# Editing a nanobody against a DNA ligase BRCT domain

The target, the BRCT domain of DNA ligase from Methylacidiphilum infernorum: ASSGTLSGKTFVITGTLSEPRESIAQKIISKGGRVSNSLSRKTSYLVVGSDPGSKLQEAKKLGIPLINEQELLEMLHGG

The starting binder, a 113-residue nanobody: QVQLQESGGGLVQAGGSLRLSCAASGNVSIIYENGWYRQAPGKEREFVAAIFRSGRIEYADSVKGRFTISRDNAKNTVYLQMNSLKPEDTAVYYCASNFNRYWGQGTQVTVSS

Computed backbone of the complex, before any changes:
């Protein structure tokens, strides 16, 4: 089991981020988090970039908190 | 390294208002997000509101327009103003910081008709 600061947290990314998606996903994983391609009730956060697709409305219906890329980067830097 | 303590819960009539407070102590300089969650009997804990270091605020759809989150940086305290309360708002309310890394003990809010 991971002991990182994001352990137990699952992220879904929608839209376009300023960094490559793979780079962001690796940062999340390095801190103990998981990245999924689909939303569920167990999704911790939807990371919303530019031009988000249908996942935005789905997250709102599921009550999943939305965060932007800057907020995710603050979370990743732990400070 | 961060302690959070809620206050302000209680019993209130439907249509009424309450203001919850979440005081932070310890290494407060590391806080980059504050949030409120709630858990009603027999339900999973659900997101209510969050305020980020930038000042951006996020609300769950079920409370938008009725609840207001705010922050007093001088007091290291986050508030949840709850207006137009409904019986379905009855729950234990928890404050959290840094995306659920730190949690308070919870405060009971009971809304009666």
């Amino acid at each position: 089991a991971s002991s990182g600061t994001l352990s137990g947290k699952t992220f879904v990314i929608t839209g376009t981020l300023s960094e490559p998606r793979e780079s962001i996903a690796q940062k999340i994983i390095s801190k103990g988090g998981r990245v999924s391609n689909s939303l569920s009730r167990k999704t911790s956060y939807l990371v919303v970039g530019s031009d988000p697709g249908s996942k935005l409305q789905e997250a709102k219906k599921l009550g999943i908190p939305l965060i932007n890329e800057q907020e995710l980067l603050e979370m990743l830097h732990g400070g | 390294q961060v302690q959070l303590q809620e206050s302000g819960g209680g019993l209130v009539q439907a249509g009424g208002s309450l203001r919850l407070s979440c005081a932070a102590s310890g290494n407060v300089s590391i806080i980059y997000e504050n949030g409120w969650y709630r858990q009603a009997p027999g339900k999973e804990r659900e997101f209510v509101a969050a305020i980020f270091r930038s000042g951006r605020i996020e609300y769950a759809d079920s409370v938008k327009g009725r609840f207001t989150i705010s922050r007093d940086n001088a007091k290291n305290t986050v508030y949840l103003q709850m207006n137009s309360l409904k019986p379905e708002d009855t729950a234990v309310y928890y404050c959290a910081s840094n995306f659920n890394r730190y949690w308070g003990q919870g405060t009971q809010v009971t809304v009666s008709s």

The target site includes strand residues Lys9, Phe11 and Tyr45, a loop running through Pro65, Leu66 and Ile67, and a helix bearing Glu71, Glu74 and Met75. Thr5 and Gly79 lie near the chain's ends. Numbering is sequential, with no antibody scheme.

All structures and binding effects here are computed; none comes from a laboratory measurement. Each step edits the best binder so far, called the parent sequence, and is compared with it. The starting nanobody cannot be placed reliably on the target.

## Step 1. Y32D/N100D

Aspartate replaces both Tyr32 in CDR1 and Asn100 in CDR3, neither of which has contacts we can assign. Predicted binding is weaker, and the edits are dropped. The placement remains uncertain, so no contact explains the decline, though added negative charge may suit the target's glutamates poorly.

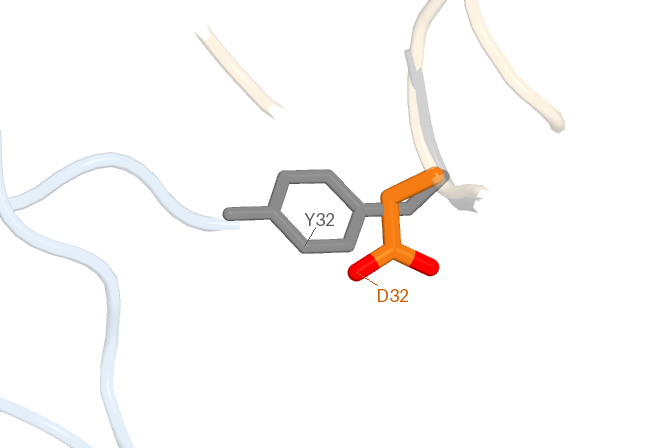
Y32D, with the old binder laid onto the new pose and no target residue near enough to draw; close-ups show old side chains in gray, new ones in orange and target residues in blue. Here and below, any dashes link polar atoms that lie close in one sampled model; only those that persist from model to model count as bonds in the text.

## Step 2. Y32R

The binder's Tyr32, still without defined contacts, becomes arginine. This is expected to enhance affinity greatly, and the variant becomes the parent sequence. A credible complex emerges, with Arg32 just brushing the target's Glu74. So light a contact hardly explains the gain; longer-range attraction to the acidic helix may contribute.

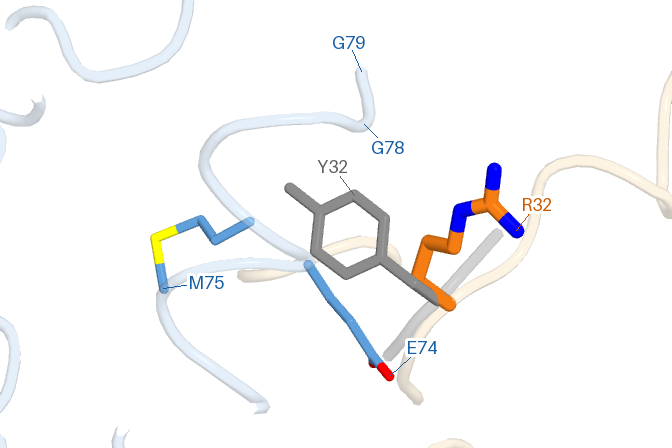
Y32R with target residues Glu74, Met75, Gly78 and Gly79.

## Step 3. F99L

Phe99 in CDR3 rests against the target's Tyr45 and Met75, and its backbone hydrogen-bonds to Lys9. With leucine here, predicted binding is essentially unchanged, so the parent sequence stays.

Leu99 adds the target's Phe11 and Ile67 to its packing partners but loses the Lys9 bond. Elsewhere, the binder's Arg32, Tyr37 and Glu58 gain contacts, while its Arg53 stops packing against the target's Glu74. Gains and losses may cancel.

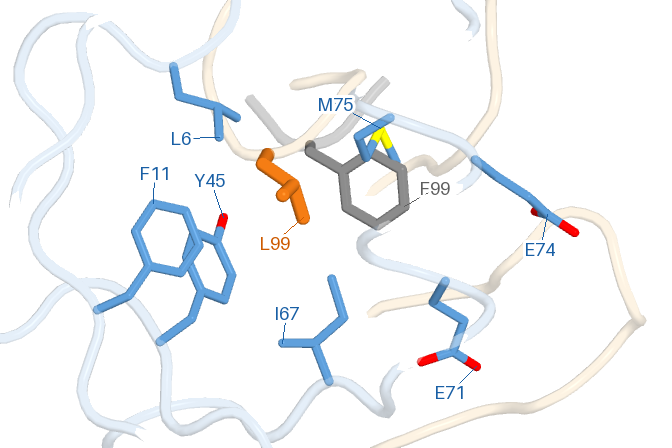
F99L with target residues including Phe11, Tyr45, Ile67 and Met75.

## Step 4. F52N/E58I

Both edits fall in CDR2, where Phe52 lies against the target's Ile67 and Glu71, and Glu58 against its Leu66. The variant is far less likely to bind, by the model, and is discarded. It has no dependable placement. Losing the aromatic ring could be responsible, as could putting a branched, nonpolar group at 58.

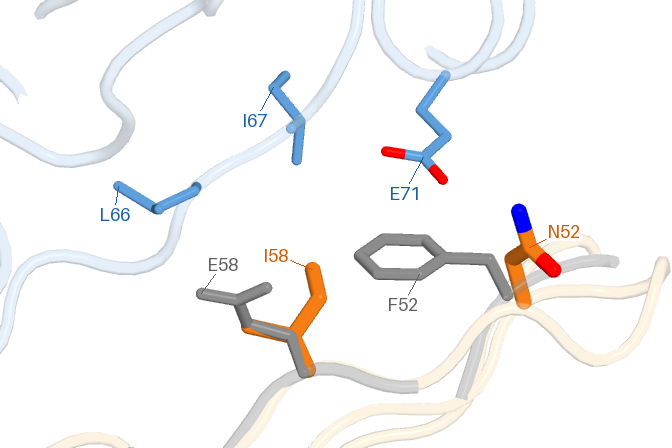
F52N/E58I laid onto the earlier design's pose, with target residues Leu66, Ile67 and Glu71.

## Step 5. N100Y

The binder's Asn100, which only grazes the target's Tyr45, becomes tyrosine. The edit is expected to hurt badly and is not kept. The model can no longer settle on a complex, perhaps because this part of CDR3 has no room for a ring.

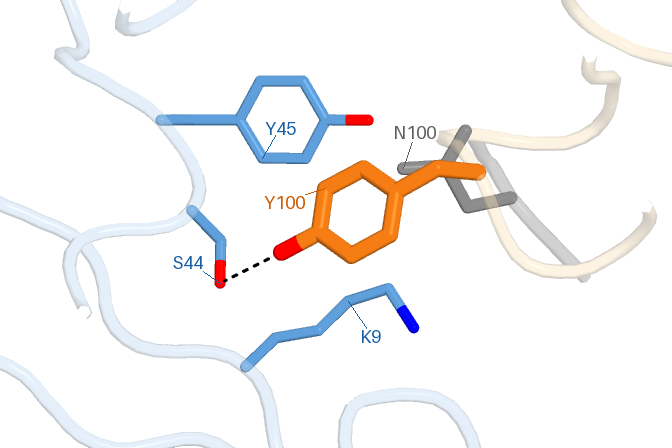
N100Y with target residues Lys9, Ser44 and Tyr45.

## Step 6. E58Q/N100A

The binder's Glu58, against the target's Leu66, becomes glutamine, and its Asn100, at the edge of the target's Tyr45, becomes alanine. Predicted binding is stronger, and both edits enter the parent sequence.

Gln58 packs against the target's Pro65 and Leu66 and hydrogen-bonds to the Leu66 backbone. Ala100 lightly touches Lys9 and Tyr45, and the binder's Phe99 gains a backbone bond to that tyrosine. A neutral amide may suit the target loop, and a smaller residue may let CDR3 settle, but the credit cannot be divided.

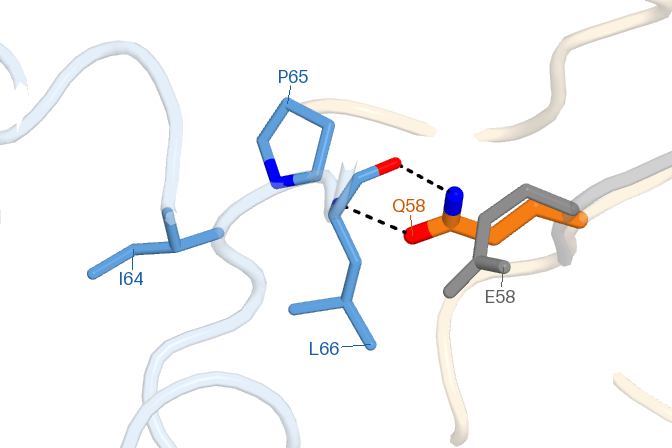
E58Q with target residues Ile64, Pro65 and Leu66.

## Step 7. Q58M

Methionine replaces the binder's Gln58, which packs along the target's Pro65 and Leu66 and bonds to the latter's backbone. This is expected to reduce affinity sharply, so glutamine stays. Met58 retains the packing without the hydrogen bond, and the binder's Arg101 loses contact with the target's Gly79. Since the two side chains are similar in length, the polar tip probably matters.

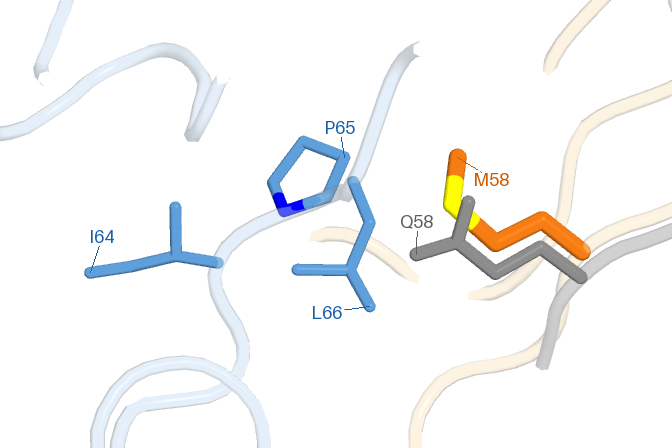
Q58M with target residues Ile64, Pro65 and Leu66.

## Step 8. F52W

The binder's Phe52, against the target's Ile67 and Glu71, grows to tryptophan. Predicted binding is much weaker, and the edit is rejected. Trp52 keeps both partners, while the binder's Phe99 loses contact with Glu71. The contacts say little about so large a drop, though the bigger ring may crowd its surroundings.

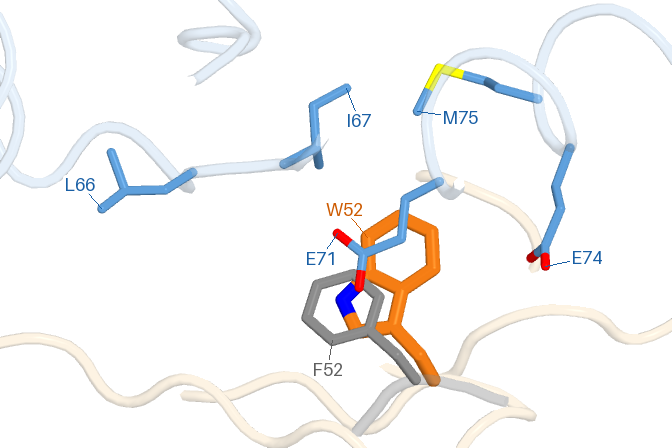
F52W with target residues including Ile67, Glu71 and Met75.

## Step 9. F52V/A100G

Two binder residues shrink: Phe52, which covers the target's Ile67 and Glu71, and Ala100, which skims its Lys9 and Tyr45. Together the edits are expected to hurt substantially, and neither is retained.

Val52 reaches only Glu71, while the binder's Phe99 picks up Ile67. Gly100 keeps alanine's light contacts. Reduced packing at 52 and a more flexible CDR3 are both plausible causes.

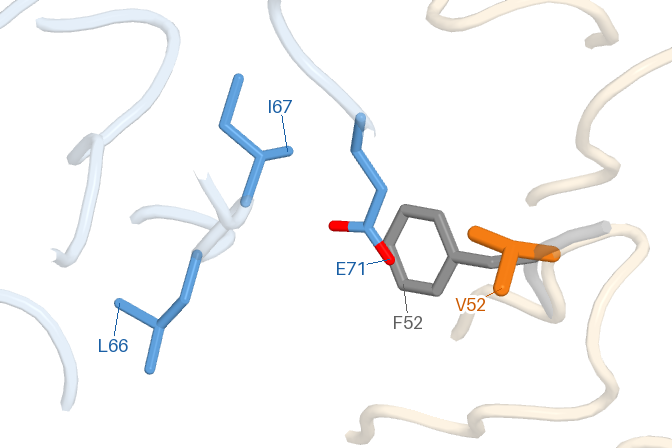
F52V with target residues Leu66, Ile67 and Glu71.

## Step 10. R101N

Arg101 in CDR3 lies against the target's Thr5 and Gly79. With asparagine in its place, the binder is about as likely to bind, by the model, and the parent sequence stands. Asn101 trades that packing for a hydrogen bond to the target's Lys9, suggesting that this position can serve in more than one way.

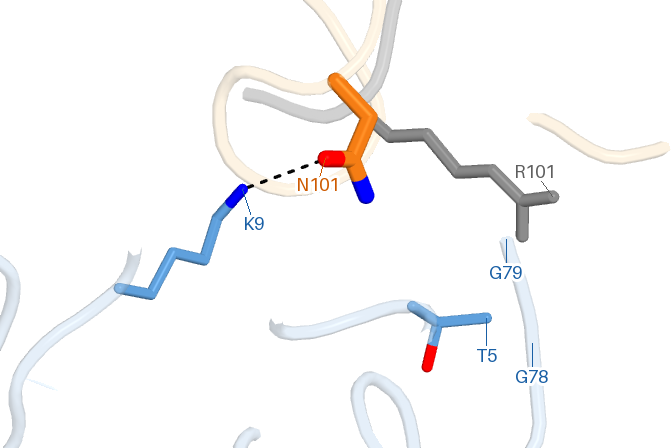
R101N with target residues Thr5, Lys9, Gly78 and Gly79.

## Step 11. F99W

Tryptophan replaces the binder's Phe99, which now packs against the target's Glu71 and Met75 and bonds through its backbone to Tyr45. A large loss of affinity is predicted, so the edit is dropped.

Trp99 packs against the target's Tyr45, Glu74 and Met75, with backbone bonds to Lys9 and Tyr45, and the binder's Asp61 reaches the target's Lys60. These extra contacts do not explain the loss; the double ring may simply fit poorly.

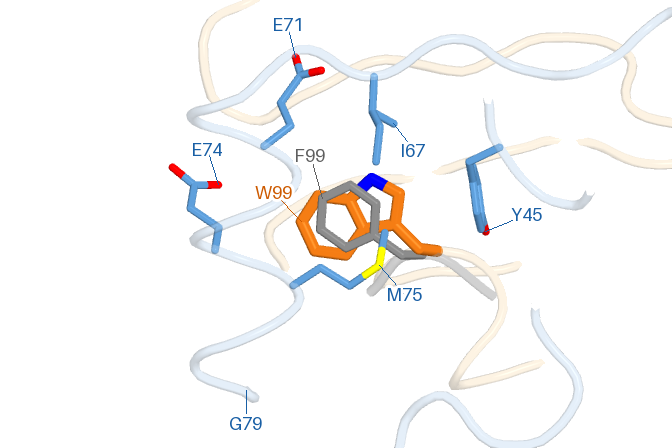
F99W with target residues including Tyr45, Glu74 and Met75.

## Step 12. R56I

Arg56 in CDR2 forms a salt bridge with the target's Glu71 and a hydrogen bond to its Leu66 backbone. Changing it to isoleucine makes predicted binding far weaker, and arginine stays. The variant cannot be placed with confidence. Isoleucine's side chain can form neither bond, which suggests that Arg56 anchors the binder between the target's loop and helix.

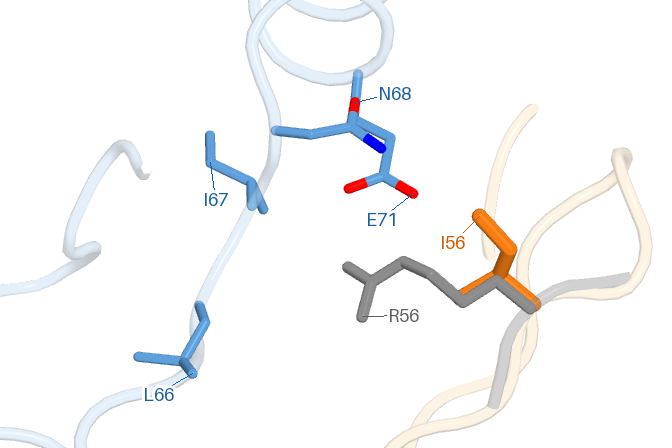
R56I laid onto the earlier design's pose, with target residues Leu66, Ile67, Asn68 and Glu71.

## Step 13. R56S/F99S

Serine replaces the binder's Arg56, bonded to the target's Leu66 and Glu71, and its Phe99, in contact with the target's Tyr45, Glu71 and Met75. The pair is expected to reduce affinity severely and is set aside. No reliable complex forms. Serine is short and uncharged, so the binder probably loses both a salt bridge and nonpolar packing.

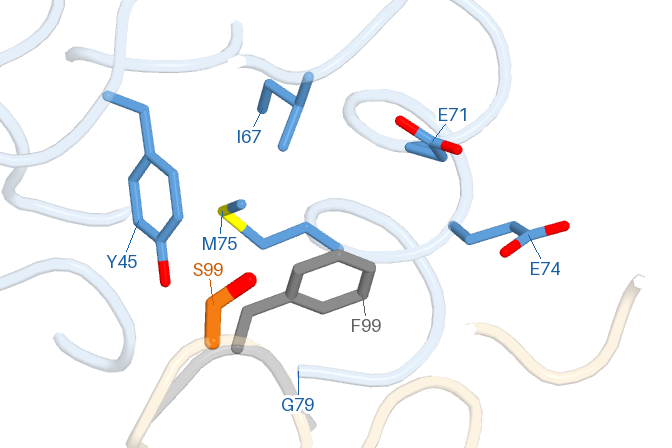
F99S laid onto the earlier design's pose, with target residues including Tyr45, Glu71 and Met75.

## Step 14. R56L/F99I

The binder's Arg56, which links the target's Leu66 and Glu71, becomes leucine, while its Phe99, beside the target's Tyr45, Glu71 and Met75, becomes isoleucine. By the model, binding is much less likely, and the parent sequence is unchanged. The placement is again uncertain. Losing Arg56 could account for this alone, so we learn little about Ile99.

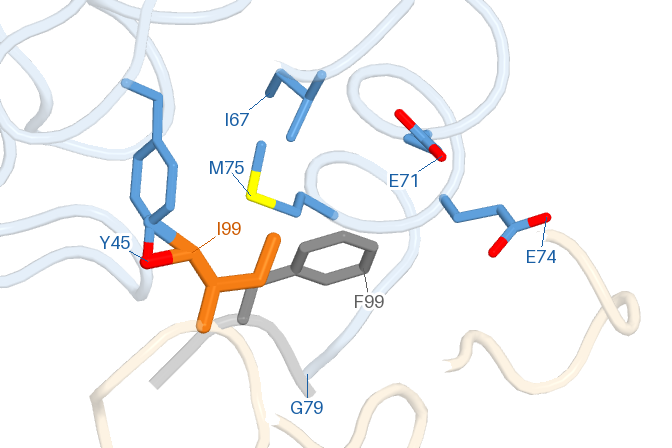
F99I with target residues including Tyr45, Ile67 and Met75.

## Step 15. F52T

Threonine takes the place of the binder's Phe52 against the target's Ile67 and Glu71. Predicted binding weakens, and phenylalanine stays. Thr52 merely brushes Glu71, while the binder's Phe99 picks up Ile67 and its Arg101 leaves the target's Gly79. Threonine seems too small to cover this patch, although that does not explain why it costs less than the other variants involving 52.

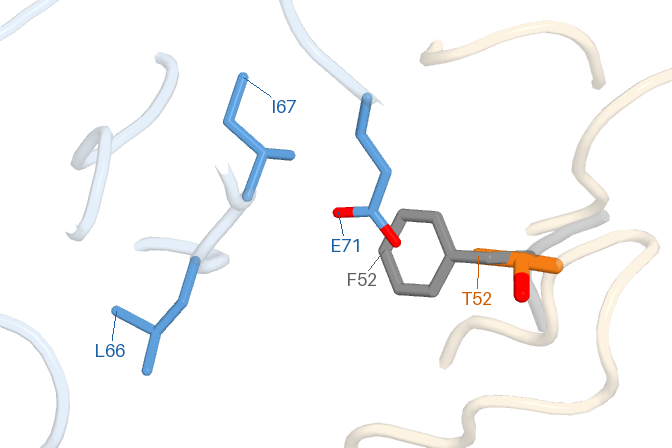
F52T with target residues Leu66, Ile67 and Glu71.

## Step 16. R53K/R56M

In CDR2, Arg53, which grazes the target's Glu74, becomes lysine, and Arg56, bonded to its Leu66 and Glu71, becomes methionine. The combination is expected to hurt greatly and is discarded. The model finds no convincing placement. Lysine preserves the charge at 53, whereas methionine removes it at 56, making the latter the likelier cause.

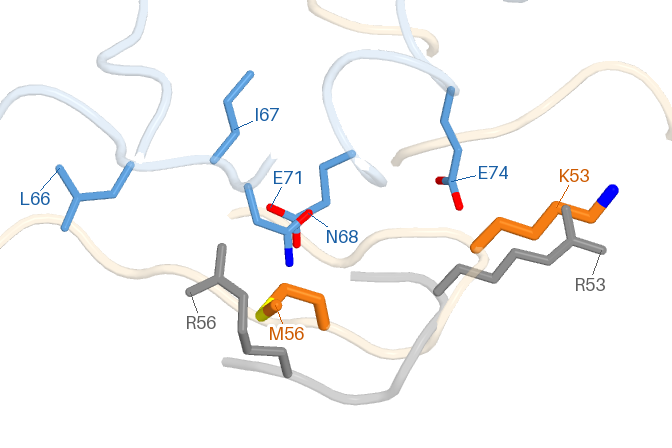
R53K/R56M with target residues including Leu66, Glu71 and Glu74.

## Step 17. F52Y/R101D

The binder's Phe52, against the target's Ile67 and Glu71, gains a hydroxyl, and its Arg101, against the target's Thr5 and Gly79, becomes aspartate. Predicted binding is far weaker, so neither edit is kept.

Tyr52 retains its packing and adds a hydrogen bond to the target's Leu66 backbone, while Asp101 forms a salt bridge with its Lys9. These favorable-looking contacts leave the result unexplained. Burying a hydroxyl or reversing a charge could each carry a cost.

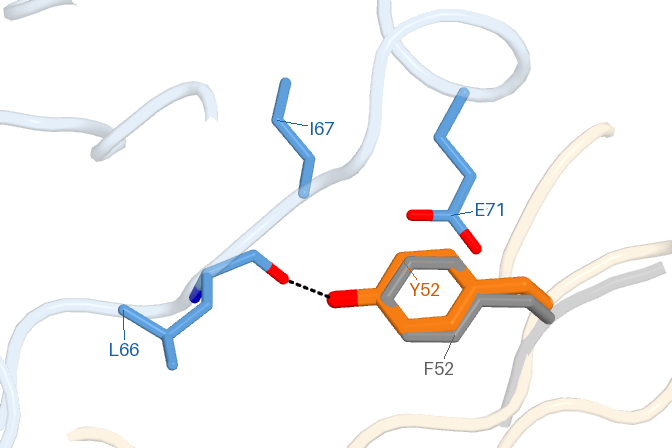
F52Y with target residues Leu66, Ile67 and Glu71.

## Step 18. F99L

Leucine again replaces the binder's Phe99, which packs against the target's Glu71 and Met75 and bonds to Tyr45. The edit is expected to enhance affinity and joins the parent sequence.

Leu99 keeps the backbone bond and nestles among the target's Phe11, Tyr45, Ile67 and Met75. The binder's Arg32 and Glu33 gain packing against Met75, and its Tyr37 hydrogen-bonds to the target's Tyr45. Leucine probably fits this nonpolar cluster well. The same edit is neutral in step 3, so its predicted benefit appears to depend on E58Q, N100A or both.

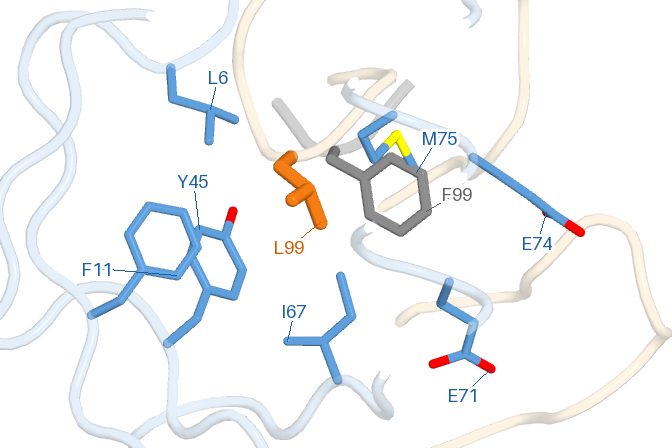
F99L with target residues including Phe11, Tyr45, Ile67 and Met75.

## The resulting design

The best design carries Y32R/E58Q/F99L/N100A: QVQLQESGGGLVQAGGSLRLSCAASGNVSIIRENGWYRQAPGKEREFVAAIFRSGRIQYADSVKGRFTISRDNAKNTVYLQMNSLKPEDTAVYYCASNLARYWGQGTQVTVSS

Its predicted binding is far stronger than the starting nanobody's, and its interface is modelled with confidence.

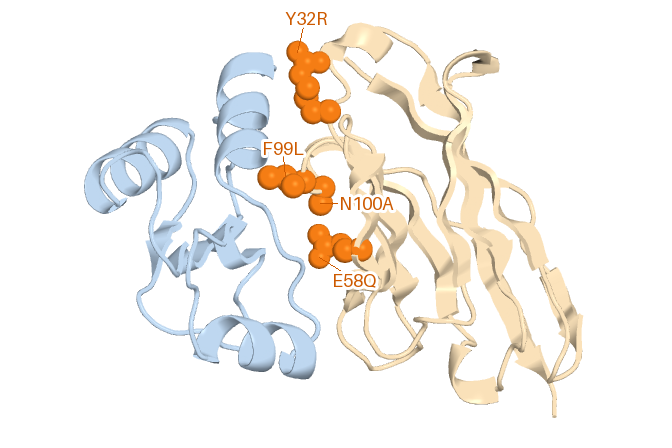
The whole final complex, with the target pale blue, the binder pale orange and side chains that differ from the start as orange spheres.

## What this target wants from a binder

The predictions favor a medium-sized nonpolar residue at binder position 99, with leucine preferred, against the target's Phe11, Tyr45, Ile67 and Met75. The binder's Arg32, Glu33 and Asn98 also cover Met75, and arginine at 32 brings the largest predicted gain.

In CDR2, they favor Phe52 over the target's Ile67 and Glu71, Arg56 bridging Glu71 and the Leu66 backbone, and Gln58 bonding to that backbone too. The framework contributes Tyr37 against the target's Tyr45 and Phe47 against its Pro65. Binder position 100 appears to suit a small residue such as alanine, while 101 accepts arginine or asparagine.

The predictions argue against tryptophan at 52 or 99, a small residue at 52, tyrosine at 100, methionine at 58 and any of the uncharged replacements tried for Arg56. Additional contacts alone are no guarantee of stronger predicted binding.